# Substitutions in a minibinder against a Streptomyces DsbD N-terminal domain protein

Target sequence: MNVSTQARRSRTVRVAAALLTLAALSACGGPPAADPAGAAAPTTRFSENGVTVTLSVSEWKASEGTLTAVFTPEKKGFHLYSTELPATGIEGVGRPTAVAVSGALKAKGALKAAADVRSISVPGVDAQVPVYPDGPVTTTLPVRADGNGEATVLVGYASCSTRDGCTIPVSDRPVRLRVSGDGPTFEAP

Starting binder sequence: QEIVGFAAFFKKTKELEPFPADLENVPMFAGKNMLLFYIDENGELHELTMEEFLEKAEEYKEKLKQ

Co-folded model of the target and the binder:
């Protein structure tokens, strides 16, 4: 059988190989559990303005847990700003990497990042600017339930490259979740 | 006036840099060394504060989706 006939099928074989990979992962993962009984941590993901954000809640016990946010700049060489950065940046430069909760969740401690802060100089800015090393930043926020019902995670960030410029900041981006006796679950958009 | 784009002027180098049309990356380094502008349909520049830029950029991106 000639390549021309296979060209009509258009190397669908190669697409089928990609499909097989996707199908295998989906099939091995089983159906999305509507309510995993405390086995899997609830998670959600979004991308906006050059950063992919993955939220999850883990170690839920006695109405308390840990809200984790992983901020992943989509382009190489981009850095995120310290959680300690002022809300309006330093002379307008940057926005803090931020995670806050409201509604049926309360913070029970400070937001922490699993990265060392470094200082950079920015032309035209008199103070040094605290940033994380290029690439992904993981933050954790200890949380507790404040009754059952709706809660909102508010996410903020901006990213910059010294070579390629900056992304437009995201401020107070809401992510909805619901708290029940079994813990929080993220609501579909 | 209709916004057709944005630009930054860098006072130190005296360079005007138009933004990408999709606003994927923008200059944000320069604090007081930088002025921000929108560009109207006649090609004229209108200065913006950072906060005004963020508002108009969001509106502009929504219009691009239409």
């Amino acid at each position: 059988m000639n390549v021309s006939t296979q060209a009509r099928r258009s190397r669908t074989v190669r697409v089928a190989a990609a499909l097989l990979t996707l199908a295998a992962l989906s099939a091995c993962g089983g159906p999305p559990a509507a309510d995993p009984a405390g086995a899997a941590a609830p998670t959600t993901r979004f991308s906006e303005n050059g950063v992919t954000v993955t939220l999850s809640v883990s170690e839920w016990k006695a109405s308390e847990g840990t809200l984790t946010a992983v901020f992943t700049p989509e382009k190489k060489g981009f850095h995120l700003y310290s959680t300690e950065l002022p809300a309006t940046g330093i002379e307008g430069v940057g926005r803090p990497t931020a995670v806050a909760v409201s509604g049926a969740l309360k913070a029970k401690g400070a937001l922490k990042a699993a990265a060392d802060v470094r200082s950079i100089s920015v032309p035209g800015v008199d103070a040094q600017v605290p940033v994380y090393p290029d690439g992904p930043v993981t933050t954790t926020l200890p949380v507790r339930a404040d009754g059952n019902g709706e809660a909102t995670v508010l996410v903020g960030y901006a990213s910059c490259s010294t070579r390629d410029g900056c992304t437009i900041p995201v401020s107070d981006r809401p992510v909805r979740l619901r708290v029940s006796g079994d813990g929080p679950t993220f609501e579909a958009p | 006036q209709e916004i057709v784009g944005f630009a930054a002027f860098f006072k130190k180098t005296k360079e005007l840099e138009p933004f990408p049309a999709d606003l994927e990356n923008v200059p944000m380094f320069a604090g007081k060394n930088m002025l921000l502008f929108y560009i109207d349909e006649n090609g004229e520049l209108h200065e913006l504060t950072m906060e005004e830029f963020l508002e108009k950029a969001e509106e502009y991106k929504e219009k691009l989706k239409q």

The target is a Streptomyces protein containing a thiol:disulfide interchange protein DsbD N-terminal domain. Its site combines strand residues E48, C160 and D164 to C166 with loop residues that include N49, F78, E91 to V93, R95, V122 to D126, and T167 to P169.

All structures and binding changes here are computed by a structure prediction model, not measured. The 66-residue starting binder, which the model cannot place reliably on the target, is the first running best. Substitutions always refer to the binder.

## Trial 1: N25I+F29L

With N25I+F29L, predicted binding is greatly improved. The binder now has a defined pose, with I25 in its loop resting against target K75, F78 and G165, while L29 only grazes target G92 and V93. Isoleucine plausibly suits the aromatic F78 better than polar asparagine does, but the pair cannot be credited separately. This becomes the running best.

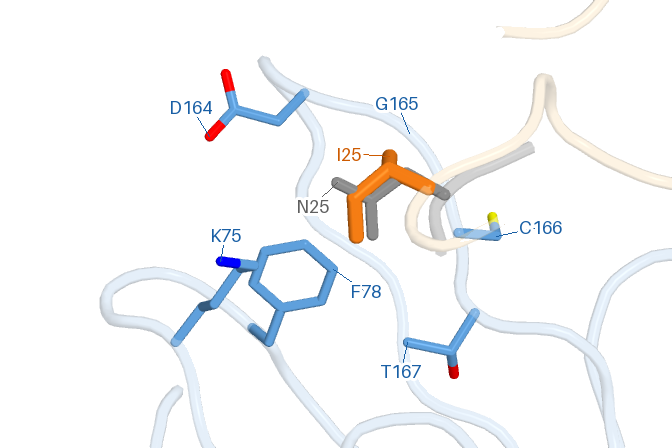
N25I near target F78 and G165, with the old side chain gray, the new one orange and target residues blue. Only one of the repeated predictions is pictured each time, with dashes for its possible hydrogen bonds; some don't hold up in repeat predictions, and the text doesn't count them.

## Trial 2: L54V

L54V leaves predicted binding essentially unchanged. Either side chain at this helix position touches target P169, so the shorter valine appears sufficient for that contact. Binder K61 gains a hydrogen bond to target N49 without evident benefit, and L54 stays.

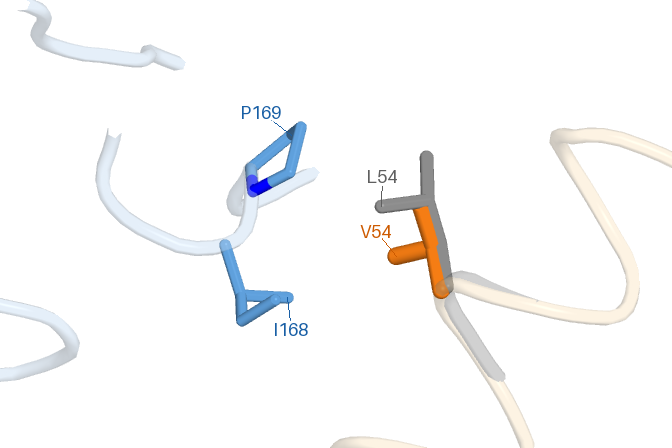
L54V beside target I168 and P169.

## Trial 3: A57E

A57E ranks far worse. The helix alanine lightly touches target I168, and with glutamate the pose becomes uncertain. A larger, charged group is probably hard to accommodate against this hydrophobic residue, so alanine is kept.

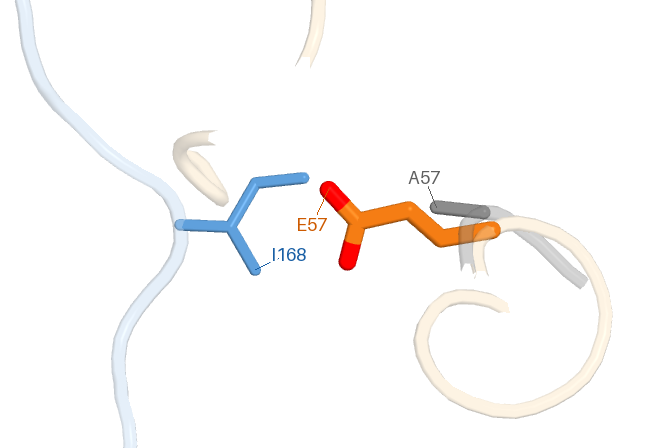
A57E near target I168, with the variant laid onto the earlier pose.

## Trial 4: L23F+L29I

L23F+L29I is expected to reduce affinity sharply and is dropped. Both loop leucines make only glancing contact, L23 with target I168 and L29 with target G92 and V93, yet the variant has no dependable placement. Such light contacts do not explain the loss or identify its source.

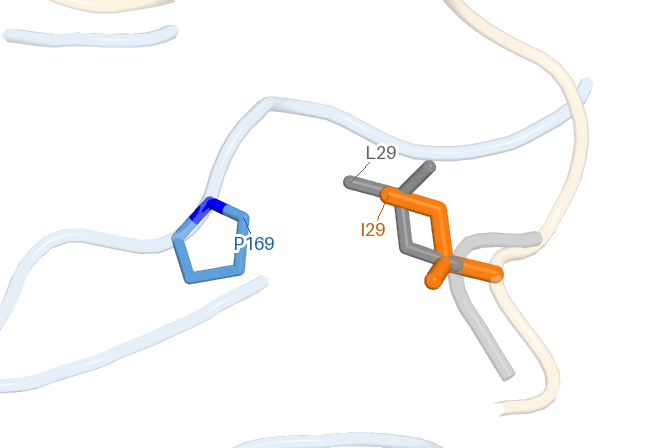
L29I with target P169.

## Trial 5: A30F+K61Y

For A30F+K61Y, predicted binding is much weaker. In the running best, loop residue A30 brushes target E91 and V93, and helix residue K61 brushes target N49 and I168. With both aromatics, the model no longer settles on a pose. Either ring might crowd the interface, and neither is kept.

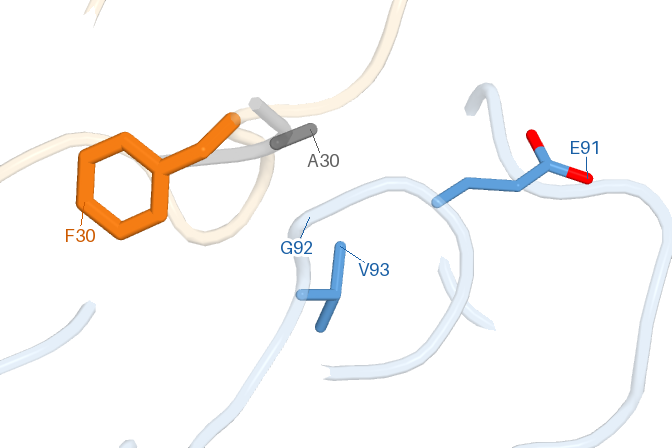
A30F near target E91, G92 and V93.

## Trial 6: I25M+A30T

I25M+A30T ranks worse. M25 retains target F78 and G165 but trades K75 for D164 and C166. T30 sits against target V93 and V125, more firmly than alanine met E91 and V93, and binder N33 gains a hydrogen bond to the target's G124 backbone. These added contacts do not explain the decline, and the running best stands.

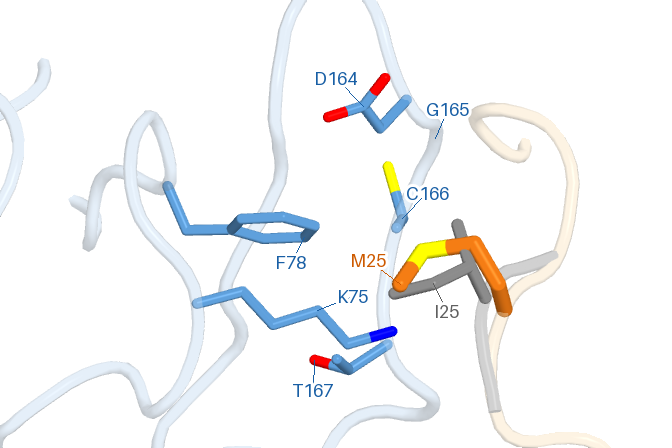
I25M among target K75, F78 and D164 to T167.

## Trial 7: I25A

I25A greatly reduces predicted binding. A methyl group has little of isoleucine's reach toward target K75, F78 and G165, and the pose is no longer well defined. This single substitution suggests that nonpolar bulk here helps anchor the loop, and I25 remains.

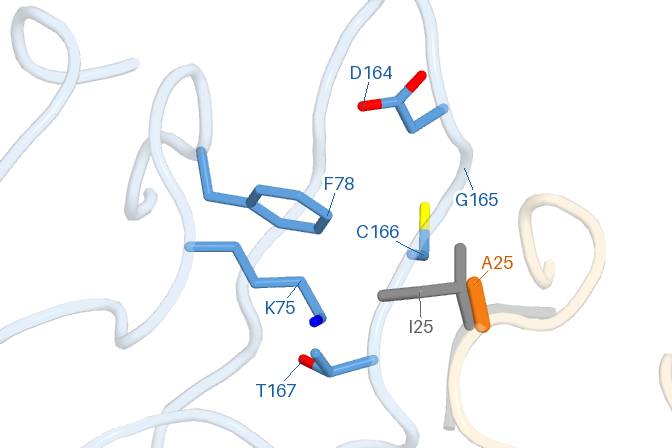
I25A near target K75, F78 and G165, with the variant laid onto the earlier pose.

## Trial 8: L54F

L54F is expected to enhance affinity. Leucine meets only target P169, whereas phenylalanine also lies against target R95, and the pose shifts. An aromatic face can pair well with both a proline ring and arginine's flat, charged end, which may explain the gain. F54 joins the running best.

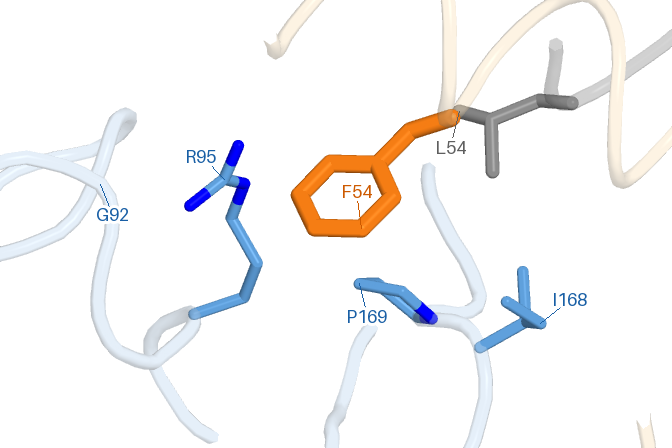
L54F with target G92, R95, I168 and P169.

## Trial 9: V26Y

With V26Y, predicted binding is far weaker. Like valine, tyrosine at this loop position forms a backbone-to-backbone hydrogen bond with target C166 and touches target I168. It adds packing against target C166 and T167 and a hydrogen bond to the T167 backbone, while binder K61 bonds to target N49. The pose also moves, so the large ring may win local contacts at the expense of overall fit. Valine stays.

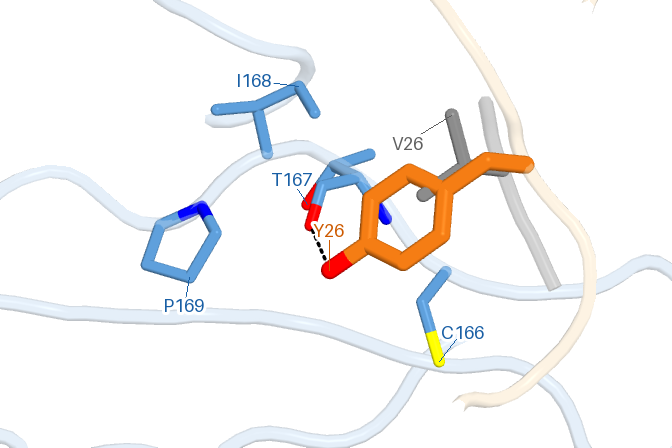
V26Y alongside target C166 to P169.

## Trial 10: K65I

K65I ranks much worse and is discarded. K65, near the end of the helix, has no persistent contact with the target, yet replacing it leaves the placement uncertain. The contacts offer no explanation.

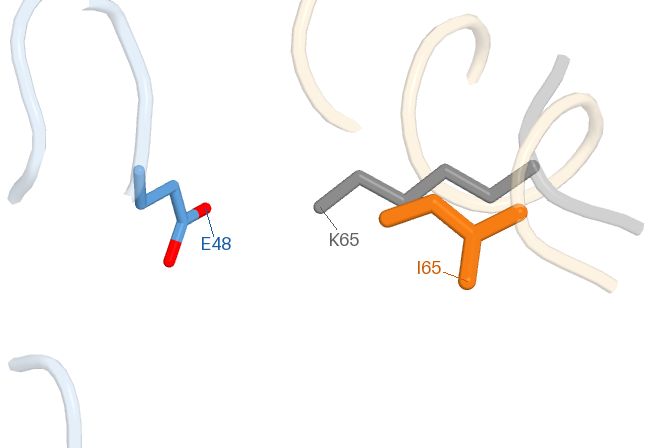
K65I with target E48, the variant laid onto the earlier pose.

## Trial 11: F54Q+A57L

Predicted binding is heavily reduced by F54Q+A57L. Glutamine removes the ring that meets target R95 and P169, while leucine adds bulk where alanine now fits against target I168. Either could account for the loss of a reliable pose, and neither is carried forward.

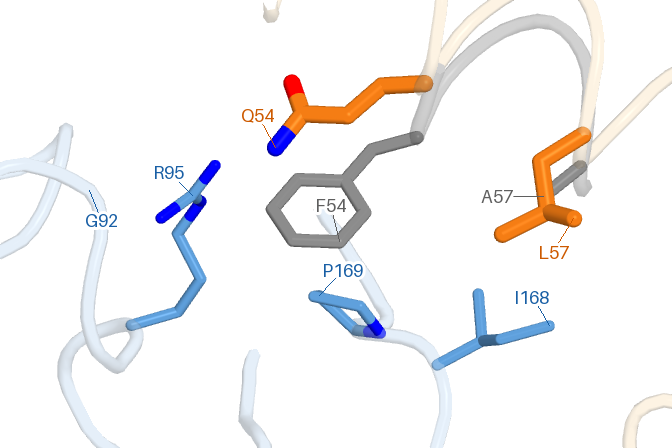
F54Q+A57L with target G92, R95, I168 and P169.

## Trial 12: E58F

E58F ranks about level with the running best, which is retained. On the helix, E58 hydrogen-bonds to target N49 and touches target I168, but sits close to the like charge of target E48. Phenylalanine gives up the N49 and I168 contacts and rests against E48, with which binder K65 now forms a salt bridge. The relief from repulsion and the lost contacts may roughly cancel.

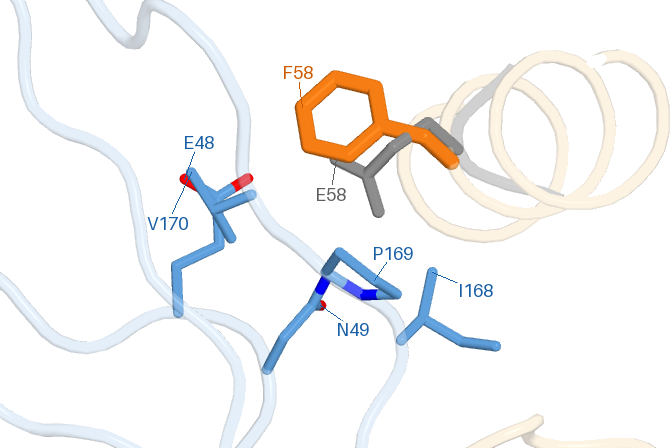
E58F near target E48, N49 and I168.

## Trial 13: E58Q

With E58Q, predicted binding is much stronger. Glutamine keeps the hydrogen bond to target N49 and adds one to target E48. Its neutral amide can donate to a carboxylate, so a repulsion apparently becomes an attraction with little change in size. Although position 58 no longer touches target I168 and binder I25 loses target K75, this is the new running best.

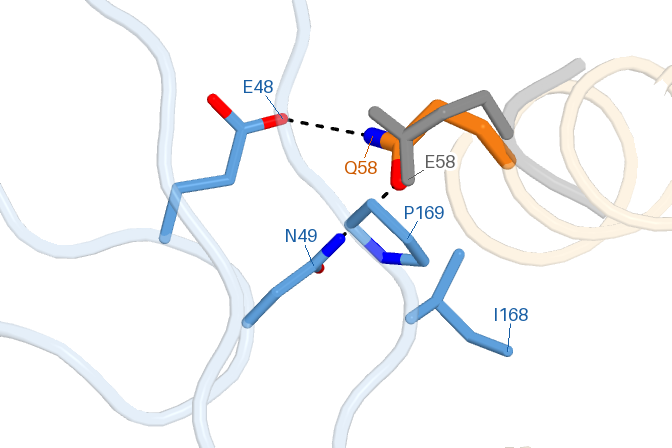
E58Q with target E48, N49, I168 and P169.

## Trial 14: I25M+F53Y

I25M+F53Y is expected to reduce affinity substantially. It swaps the isoleucine on target F78 and G165 for a more flexible chain and adds a hydroxyl to the helix phenylalanine lying against target I168. No trustworthy pose results, and the pair is dropped. Both variants containing M25 rank worse, but neither tests it alone.

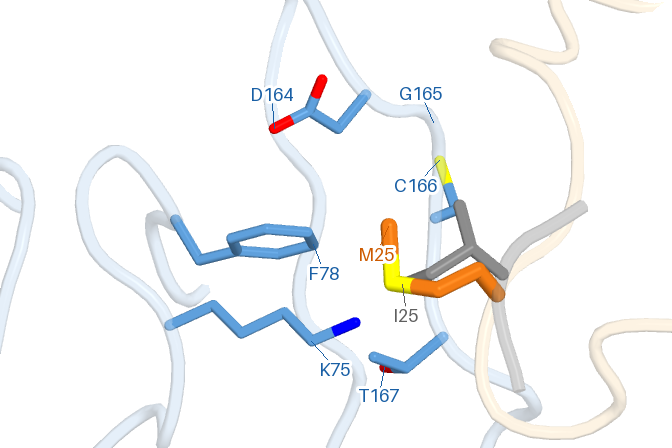
I25M near target F78, G165 and C166.

## Trial 15: Q58K

Q58K reduces predicted binding. Lysine might seem a natural partner for target E48, but it makes no lasting contact, forfeiting glutamine's hydrogen bonds to target E48 and N49. Binder K61 also leaves target I168. Binder I25 regains target K75 and binder E62 is no longer close to E48, but these do not compensate. Hydrogen-bond geometry seems to matter more than opposite charge, and Q58 stays.

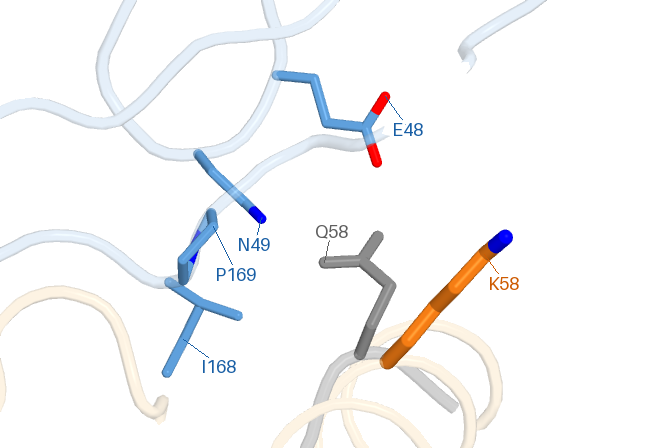
Q58K near target E48 and N49.

## Trial 16: F54M

F54M ranks far worse. Methionine still reaches target R95 and P169, but the salt bridge from binder E51 to R95 disappears. A flexible chain may support the arginine less well than a rigid ring does, so F54 is kept.

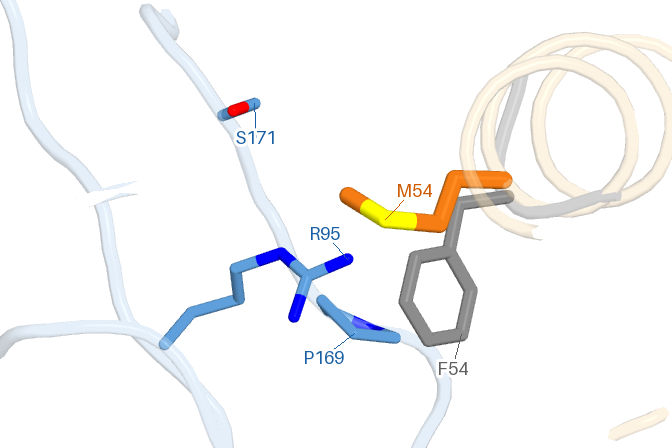
F54M with target R95, P169 and S171.

## Trial 17: F54L

Under F54L, predicted binding is weaker. Leucine retains target P169 but loses target R95. This reverses trial 8 with Q58 now present, reinforcing the inference that the ring helps by engaging both residues. The running best is unchanged.

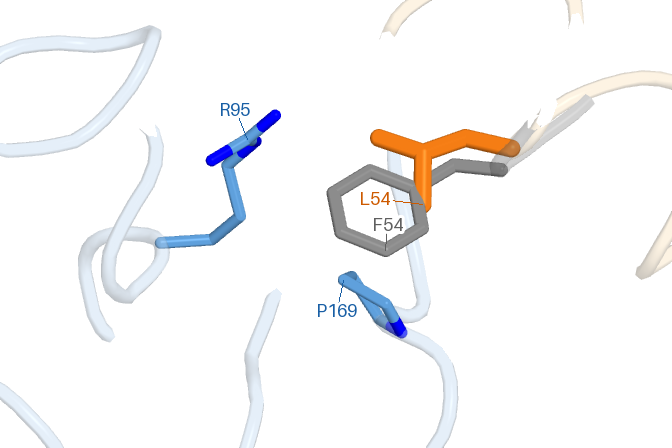
F54L beside target R95 and P169.

## Trial 18: V26I+F54Y

V26I+F54Y greatly weakens predicted binding and is not adopted. Isoleucine adds a carbon where valine meets target I168 and bonds to the target's C166 backbone, and tyrosine adds a hydroxyl to the ring on target R95 and P169. These small additions leave the pose unresolved, perhaps because space is tight, though either could be responsible.

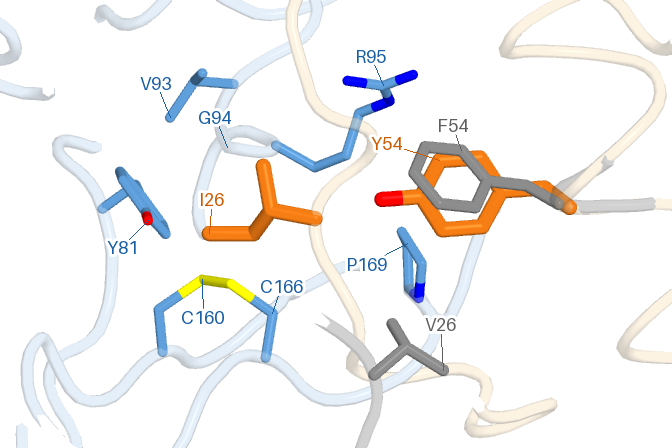
V26I+F54Y near target R95, C166 and P169, with the variant laid onto the earlier pose.

## What the predictions favor

The best design comes from trial 13 and carries N25I+F29L+L54F+E58Q. It ranks far above the start and has a confidently predicted interface.

Final binder sequence: QEIVGFAAFFKKTKELEPFPADLEIVPMLAGKNMLLFYIDENGELHELTMEEFFEKAQEYKEKLKQ

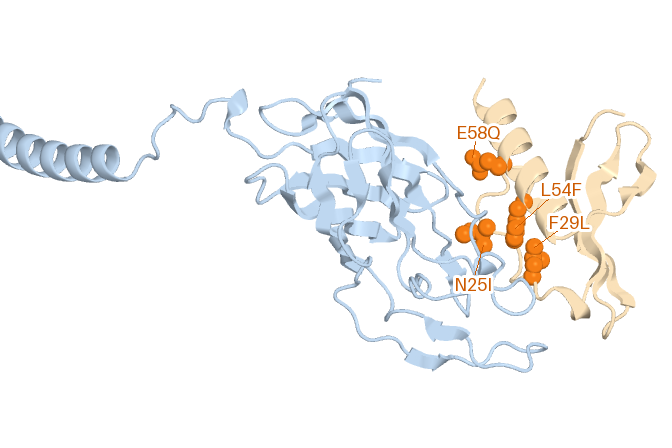
The final complex, with the target pale blue, the binder pale orange and side chains that differ from the start as orange spheres.

In the binder's loop, the predictions favor a sizeable nonpolar residue, I25, against target F78 and G165, followed by a compact V26 that bonds to the target's C166 backbone. M28 nestles among target V93, V122, C160 and C166, G31 bonds to the target's E91 backbone, and K32 forms salt bridges with target E91 and D126. These last positions are untested by substitution.

On the helix, they favor phenylalanine at 54 across target R95 and P169, with E51 pairing with R95, and a neutral amide at 58 bonding to target E48 and N49. Binder F53, a small A57 and K61 gather around target I168.

The predictions argue against alanine at 25, tyrosine at 26, glutamate at 57, nonaromatic replacements for F54 and either charge at 58. They also caution against assuming that added contacts help, or that a residue without steady contacts, such as K65, is free to change.